The target was a cupin domain-containing protein from Bacteroidales, possibly a single domain of it: MKRYTLLDNGSKWTEVTRGVRRKLIHTENLMMVIVEFNNGPATIPDPFHSHHHEQVSYVAEGELILFIEGVGKQQLKKGEMFAIPSGLPHTIQTLTPVVRIIDSFYPIRKEFLQ

The starting design was a 77-residue minibinder: NVSPEELERMRERVLEILRKATGKENVEEIFKPVFEAKNYDEAVELFKRTAFELKAYRFTEDEIDEIIAFLGEKYGV

Co-folded model of the target and the binder:
């Protein structure tokens, strides 16, 4: 089914794990994901991870610390953005009870479609 | 609600992921506090702390999700 819009109210979340949920919309090559962490603040960062997809992200709610291998850390709050080149290990640590991030990926993350 | 046999397979898979991510063979000993935690929340915190302290950079998100799913099944959440 083709989907051109994702409405804020009434759209379904997919639970990623306890306290983390997402919803998404995509075209053939571009994907936008809303990821919401409801389990903050975290006392430690999540484990580092990487993926081949390029990522640009926007902090829509709350505050977090971004960690990037070889670069360091940066605290980000609502309205701020970050970019992750393909394959670069990164992670976050949430600093507020709720953190919402809007991620965009190229190419699409097919594993999120299941 | 997975069988004991399935839980053991998940555990074996988690150990493989940990060996790859850390480059170490003795991951079962290193992560023993995670497998012997009091509850799910403690296990997840100990996993994250141990992985971060070891600078385990070779996780994929799917692999992290597999570990968290295992902890959920093991600790009944």
């Amino acid at each position: 089914m083709k989907r051109y819009t994702l409405l804020d109210n009434g759209s379904k979340w997919t639970e990623v794990t306890r306290g983390v949920r997402r919803k998404l919309i995509h075209t053939e090559n571009l994907m936008m994901v809303i990821v919401e962490f409801n389990n903050g603040p975290a006392t430690i960062p999540d484990p580092f991870h990487s993926h081949h997809h390029e990522q640009v992200s926007y902090v829509a709610e709350g505050e977090l610390i971004l960690f990037i291998e070889g670069v360091g850390k940066q605290q980000l709050k609502k309205g701020e953005m970050f970019a992750i080149p393909s394959g670069l290990p990164h992670t976050i640590q949430t600093l507020t009870p709720v953190v919402r991030i809007i991620d965009s990926f190229y190419p699409i993350r097919k594993e999120f479609l299941q | 609600n997975v069988s004991p046999e399935e839980l053991e397979r998940m555990r074996e898979r988690v150990l493989e992921i940990l060996r790859k991510a850390t480059g170490k063979e003795n991951v079962e000993e290193i992560f023993k506090p995670v497998f012997e935690a009091k509850n799910y929340d403690e296990a997840v915190e100990l996993f994250k702390r141990t992985a971060f302290e070891l600078k385990a950079y070779r996780f994929t998100e799917d692999e992290i999700d597999e570990i968290i799913a295992f902890l959920g099944e093991k600790y009944g959440v």

The site centred on a target loop running from Thr43 to Ser50. Binder Phe47, Lys48, Phe59 and Ile64 gathered around target Pro47, while binder Phe52 and Tyr57 lay against target Phe48. Salt bridges joined binder Asp41, Lys48 and Glu61 to target Arg18, Asp46 and Arg109, respectively, and binder Phe59 made a backbone hydrogen bond with target Ser50. These binder residues came from helices 3 and 4 and the loop between them.

All structures and effects on binding described here were predicted by computation, and none was measured. Each mutant was built from, and compared with, the working design, meaning the best design up to that point.

## Mutant 1: Tyr57→His

Binder Tyr57, in the connecting loop, rested against target Phe48 and Glu69. The swap to histidine was predicted to be tolerated, and the working design stayed as it was. His57 kept both neighbours and also reached target Pro89, suggesting that a smaller, more polar ring could do much the same job.

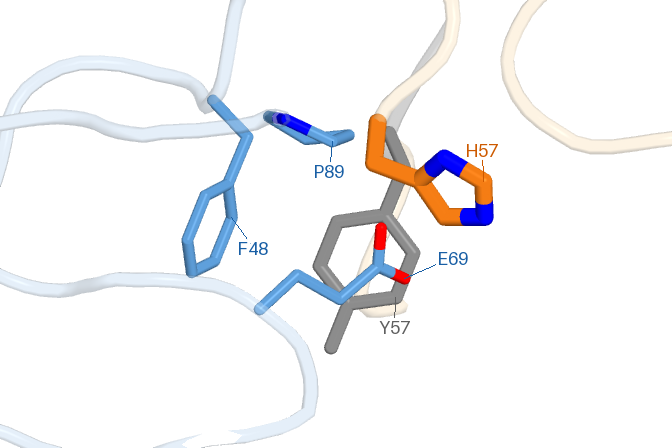
Binder Tyr57→His beside target Phe48, Glu69 and Pro89, with the old side chain gray, the new one orange and target residues blue. Throughout, dashed lines are the polar contacts of just the one model drawn; the text counts only contacts that most of the models share.

## Mutant 2: Glu61→Tyr

On binder helix 4, Glu61 lay against target His49 and formed a salt bridge with Arg109. Tyrosine here gave a predicted loss and was not kept. The mutant could not be placed reliably on the target, so its contacts were unknown. In this setting, the ring perhaps gained too little to repay the lost charge pair.

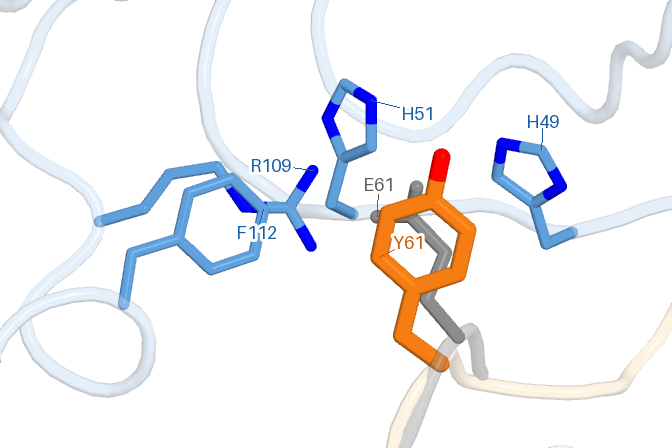
Binder Glu61→Tyr with target His49, His51, Arg109 and Phe112.

## Mutant 3: Thr60→Ile

Thr60, in the binder loop just before helix 4, only grazed target His49 and Ser50. Predicted binding was reduced with isoleucine, so threonine stayed. No dependable bound arrangement emerged. Threonine often caps the start of a helix through its hydroxyl group, so the cost may have arisen within the binder.

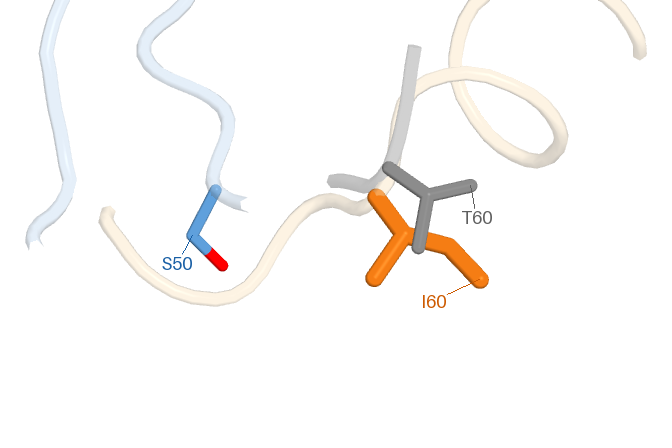
Binder Thr60→Ile near target Ser50.

## Mutant 4: Ile64→Leu

Binder Ile64 reached from helix 4 to target Pro47. Replacing it with its isomer leucine was predicted to be damaging, and the swap was dropped. The modelled complex was uncertain. Since the two side chains share size and hydrophobicity but branch differently, the fit against the proline probably depended on shape.

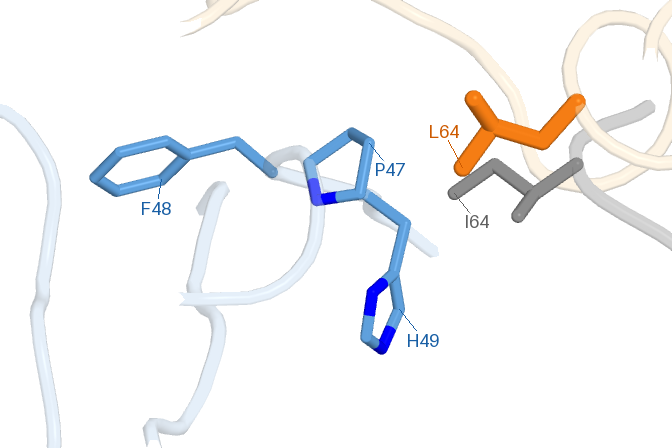
Binder Ile64→Leu with target Pro47, Phe48 and His49.

## Mutant 5: Glu61→Thr

Binder Glu61, the partner of target His49 and Arg109, was next shortened to threonine. The result was a predicted loss, and glutamate remained. The new contacts could not be read with confidence, but a small neutral residue would presumably surrender the salt bridge while offering little packing in exchange.

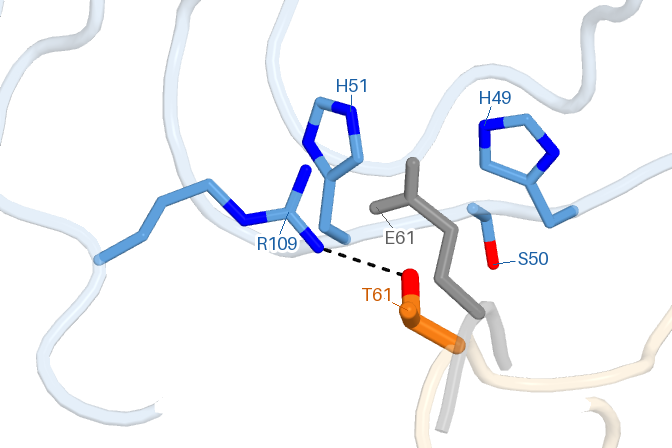
Binder Glu61→Thr with target His49, Ser50, His51 and Arg109.

## Mutant 6: Ile68→Thr

Farther along helix 4, binder Ile68 made only glancing contact with target Thr17. Threonine reduced predicted binding and was set aside. The binder's placement became unclear, and so faint an original contact hardly explained the result. Threonine's modest tendency to form helices may have contributed.

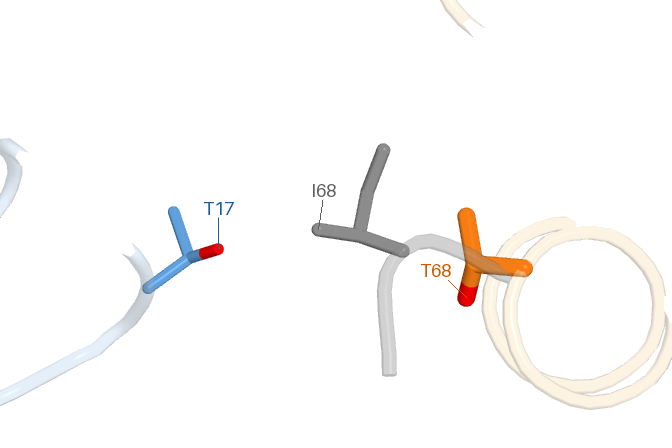
Binder Ile68→Thr near target Thr17.

## Mutant 7: Phe47→Ile

Binder Phe47, on helix 3, pressed against target Pro47. Isoleucine was predicted to be damaging, so the ring was retained. The mutant had no trustworthy bound model. Aromatic rings pack well against proline, and a shorter, branched side chain probably could not supply the same surface.

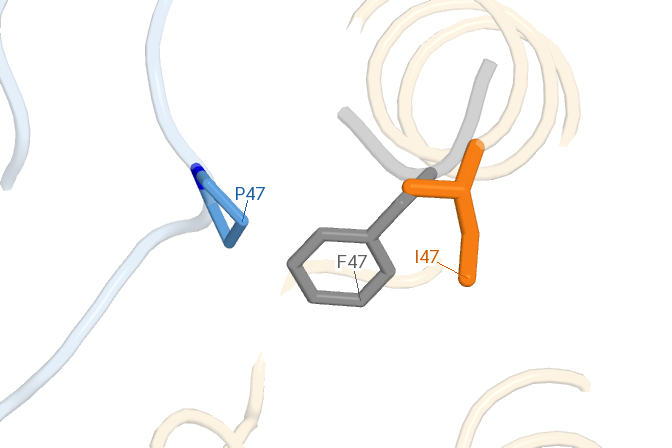
Binder Phe47→Ile beside target Pro47.

## Mutant 8: Glu45→Ala and Phe47→Leu

Two residues of binder helix 3 changed together: Glu45, which hydrogen-bonded to target Thr43, and Phe47, which touched target Pro47. The pair produced a predicted loss and was discarded. How this mutant sat on the target was unresolved. Losing the hydrogen bond, the aromatic ring or both could have been responsible, as neither swap was tried alone.

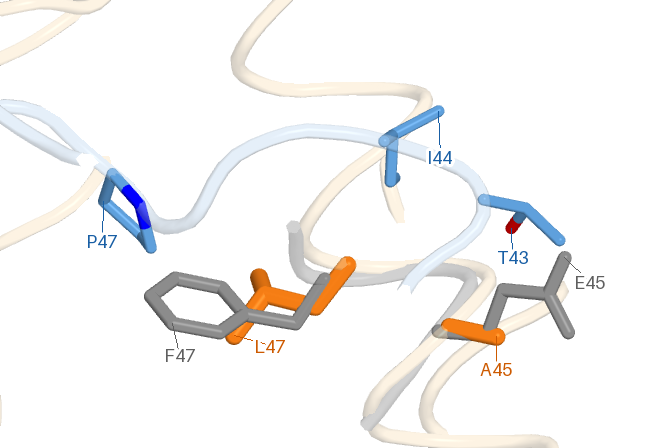
Binder Glu45→Ala and Phe47→Leu with target Thr43, Ile44 and Pro47.

## Mutant 9: Asp65→Ile

Binder Asp65, on helix 4, just brushed Val16 on a target strand. Isoleucine was predicted to be advantageous and entered the working design. Ile65 packed against that valine. The likely reason was a better chemical match, because covering a nonpolar surface with hydrocarbon is favorable, whereas drawing a carboxylate out of water is costly.

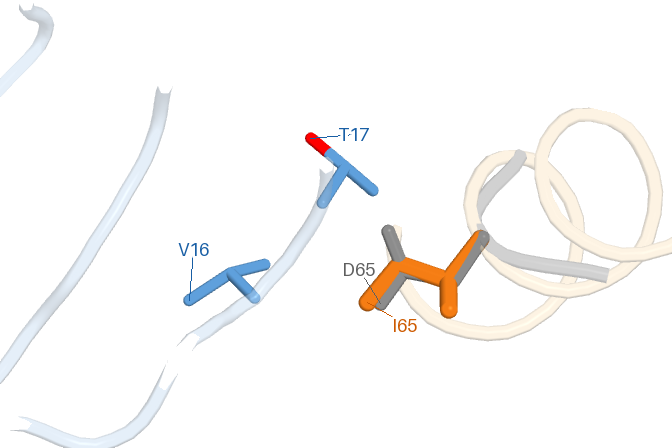
Binder Asp65→Ile with target Val16 and Thr17.

## Mutant 10: Phe52→Leu

From helix 3, binder Phe52 contacted target Pro45, Phe48 and Phe67. Predicted binding was essentially unchanged with leucine, and the working design kept phenylalanine. Leu52 held on to target Pro45 and Phe48 and traded Phe67 for Ile44, while binder Ala51 lost touch with target Pro47. The hydrophobic contacts gained and lost apparently balanced out.

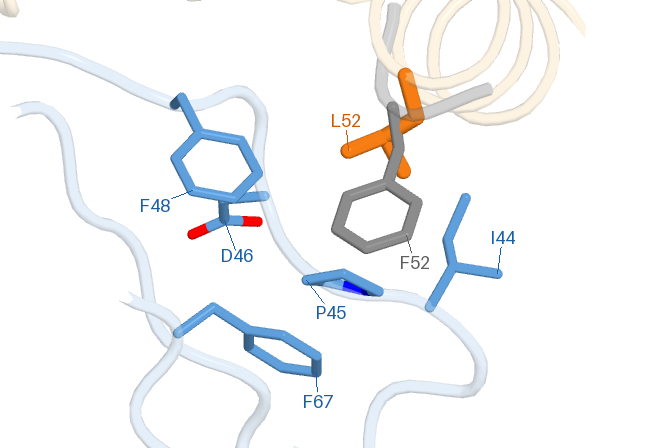
Binder Phe52→Leu among target Ile44, Pro45, Phe48 and Phe67.

## Mutant 11: Glu61→Lys

This swap reversed the charge of binder Glu61, which touched target His49 and paired with Arg109. The predicted loss was large, and lysine was rejected. Although no reliable complex was available to inspect, the swap plausibly turned an attraction to the arginine into a repulsion.

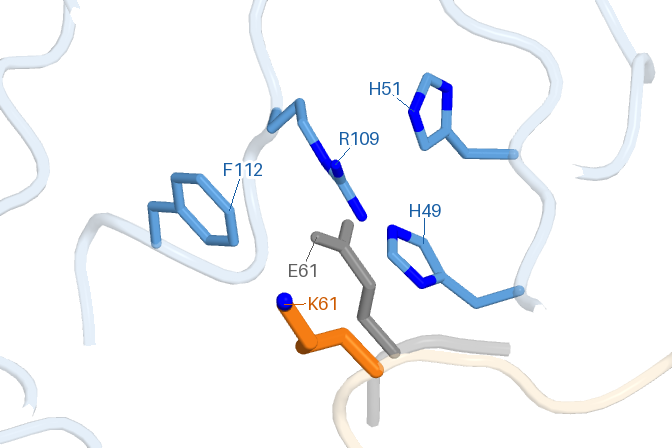
Binder Glu61→Lys with target His49, His51, Arg109 and Phe112.

## Mutant 12: Asp62→Lys

Binder Asp62, on helix 4, was in marginal contact with target Glu111. Lysine reduced predicted binding and was not carried forward. Lys62 found no consistent partner on the target, and binder Ala51 lost its contact with target Pro47. The salt bridge that opposite charges might suggest never appeared, and the contacts gave no clear cause for the loss.

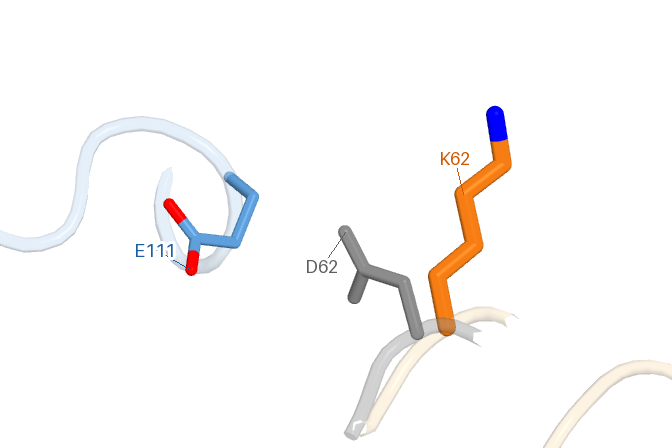
Binder Asp62→Lys near target Glu111.

## Mutant 13: Ile64→Asn

Binder Ile64, still seated against target Pro47, was exchanged for asparagine. This was predicted to be severely damaging, so isoleucine stayed. The mutant lacked a well-defined position on the target. A polar amide probably suited this nonpolar cluster poorly, and together with the leucine result it implied that both shape and hydrophobicity mattered.

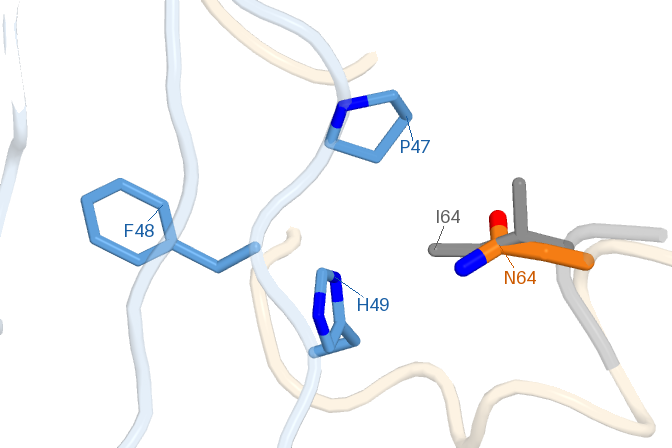
Binder Ile64→Asn with target Pro47, Phe48 and His49.

## Mutant 14: Glu61→Tyr

Tyrosine again replaced binder Glu61, the neighbour of target His49 and Arg109, now in a design carrying Ile65. Predicted binding was improved, and the swap joined the working design. Tyr61 gave up the salt bridge but packed against target Val16 and His49, and binder Phe52 gained contact with target Thr91.

Only position 65 distinguished this mutant from mutant 2. Sitting one helical turn away and also touching target Val16, Ile65 may have provided the nonpolar surroundings that made the ring worthwhile. A swap's predicted effect could thus reverse when a neighbour changed.

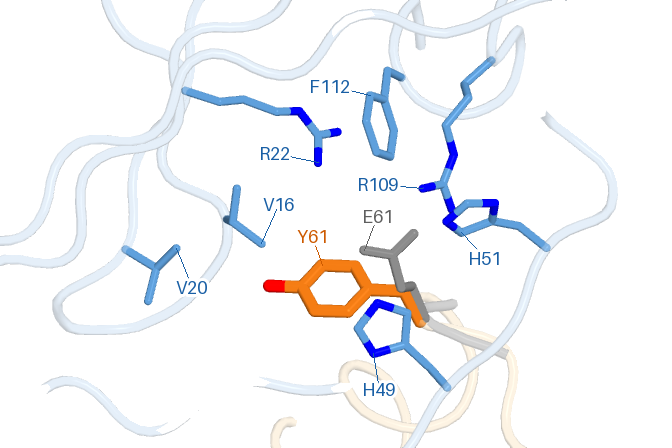
Binder Glu61→Tyr with target residues including Val16, His49, Arg109 and Phe112.

## Mutant 15: Ile67→Val

Binder Ile67, on helix 4, had no persistent contact with the target. Trimming it to valine brought a predicted gain, and the swap was adopted. Val67 had no such contact either, so the interface did not explain the result. An adjustment in the binder's own packing was one possibility.

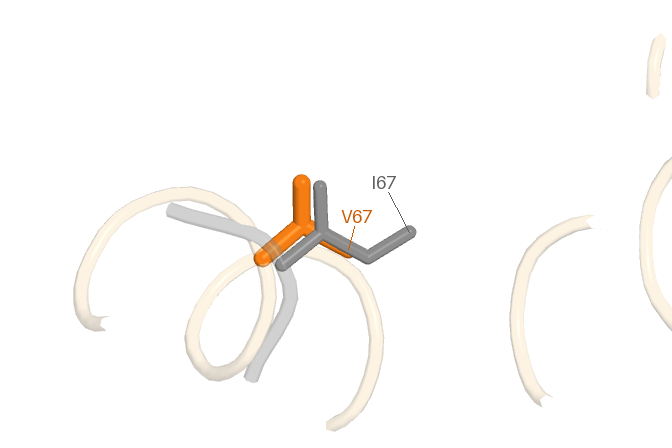
Binder Ile67→Val, with no target residue close enough to be drawn.

## Mutant 16: Arg58→Asn

Arg58 lay in the binder's connecting loop without a regular target partner. Asparagine was predicted to be tolerated, and the working design retained arginine. Asn58 likewise did not engage the target, which suggested that this side chain mattered little even though both of its neighbours in the chain were at the interface.

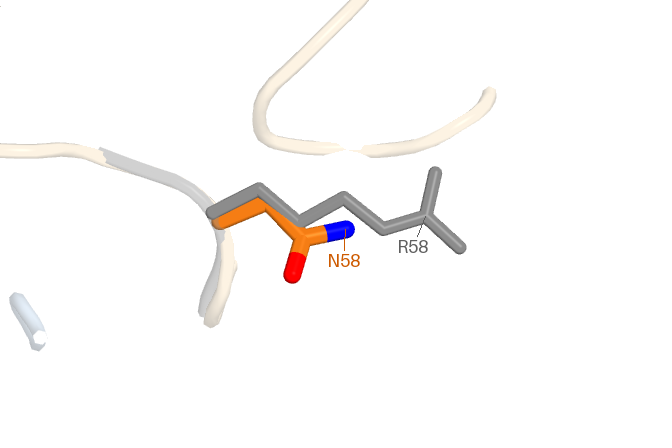
Binder Arg58→Asn, with no target residue near enough to appear.

## Mutant 17: Lys48→Leu and Asp62→Glu

Binder Lys48, on helix 3, lay along target Ile44 and Pro47 and formed a salt bridge with Asp46. Binder Asp62 sat near the like charge of target Glu111. Swapping both sharply reduced predicted binding, and neither change was kept. The bound arrangement was too uncertain to interpret. Leucine could not preserve the salt bridge, and the longer glutamate might have increased repulsion, but their effects could not be separated.

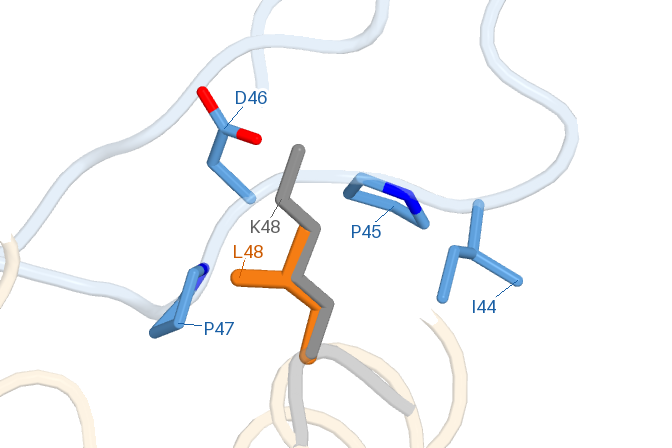
Binder Lys48→Leu, with the mutant laid onto the earlier design's pose, beside target Ile44, Pro45, Asp46 and Pro47.

## Mutant 18: Phe52→Leu and Ile68→Lys

Binder Phe52 contacted target Pro45, Phe48, Phe67 and Thr91, while binder Ile68 only skimmed target Thr17. Together, the swaps were predicted to be advantageous, and both were kept. Leu52 packed against target Ile44, Pro45 and Phe48, and Lys68 lay against target Thr17 and formed a salt bridge with Asp46. Elsewhere, binder Tyr61 gained target Phe112, and binder Phe59 lost target His49.

The new charge pair was a plausible contributor, since Phe52→Leu alone had been neutral. That comparison came from an earlier working design, however, so the gain could be assigned only to the two swaps together.

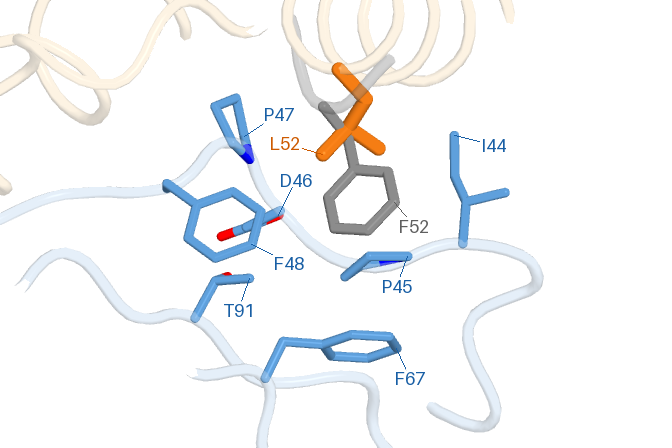
Binder Phe52→Leu with target residues including Ile44, Pro45, Phe48, Phe67 and Thr91.

## The final design

Mutant 18 was the best design overall, with predicted binding greatly improved over the start and a confidently modelled interface. It carried Phe52→Leu, Glu61→Tyr, Asp65→Ile, Ile67→Val and Ile68→Lys.

Its sequence was: NVSPEELERMRERVLEILRKATGKENVEEIFKPVFEAKNYDEAVELFKRTALELKAYRFTYDEIIEVKAFLGEKYGV

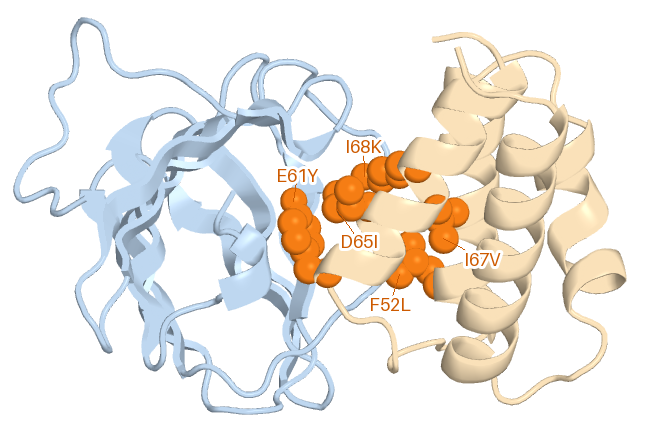
The whole final complex, with the target pale blue, the binder pale orange and side chains that differ from the start as orange spheres.

## What this target wants from a binder

The predictions favored close nonpolar packing around target Pro47, with an aromatic ring at binder position 47 and isoleucine at 64. They also favored covering target Val16 with isoleucine at binder position 65 and, once that was present, tyrosine at 61. Without Ile65, glutamate paired with target Arg109 was the better choice at 61. Away from the interface, valine was preferred to isoleucine at 67.

Around this core, the best predicted design placed binder Lys48 and Lys68 against target Asp46 and kept binder Glu45 bonded to target Thr43, although none of these interactions was tested in isolation. It also preserved binder Tyr40 and Asp41 at target Arg18, and the backbone bond from binder Phe59 to target Ser50, none of which was varied. The binder had more freedom at 52 (phenylalanine or leucine), 57 (tyrosine or histidine) and 58 (arginine or asparagine).

The predictions argued against removing the binder's ring at 47, changing the shape or polarity of 64, and placing isoleucine at 60, threonine at 61 or 68, or lysine at 61 or 62. The largest predicted losses came from lysine at 61, asparagine at 64, and Lys48→Leu combined with Asp62→Glu.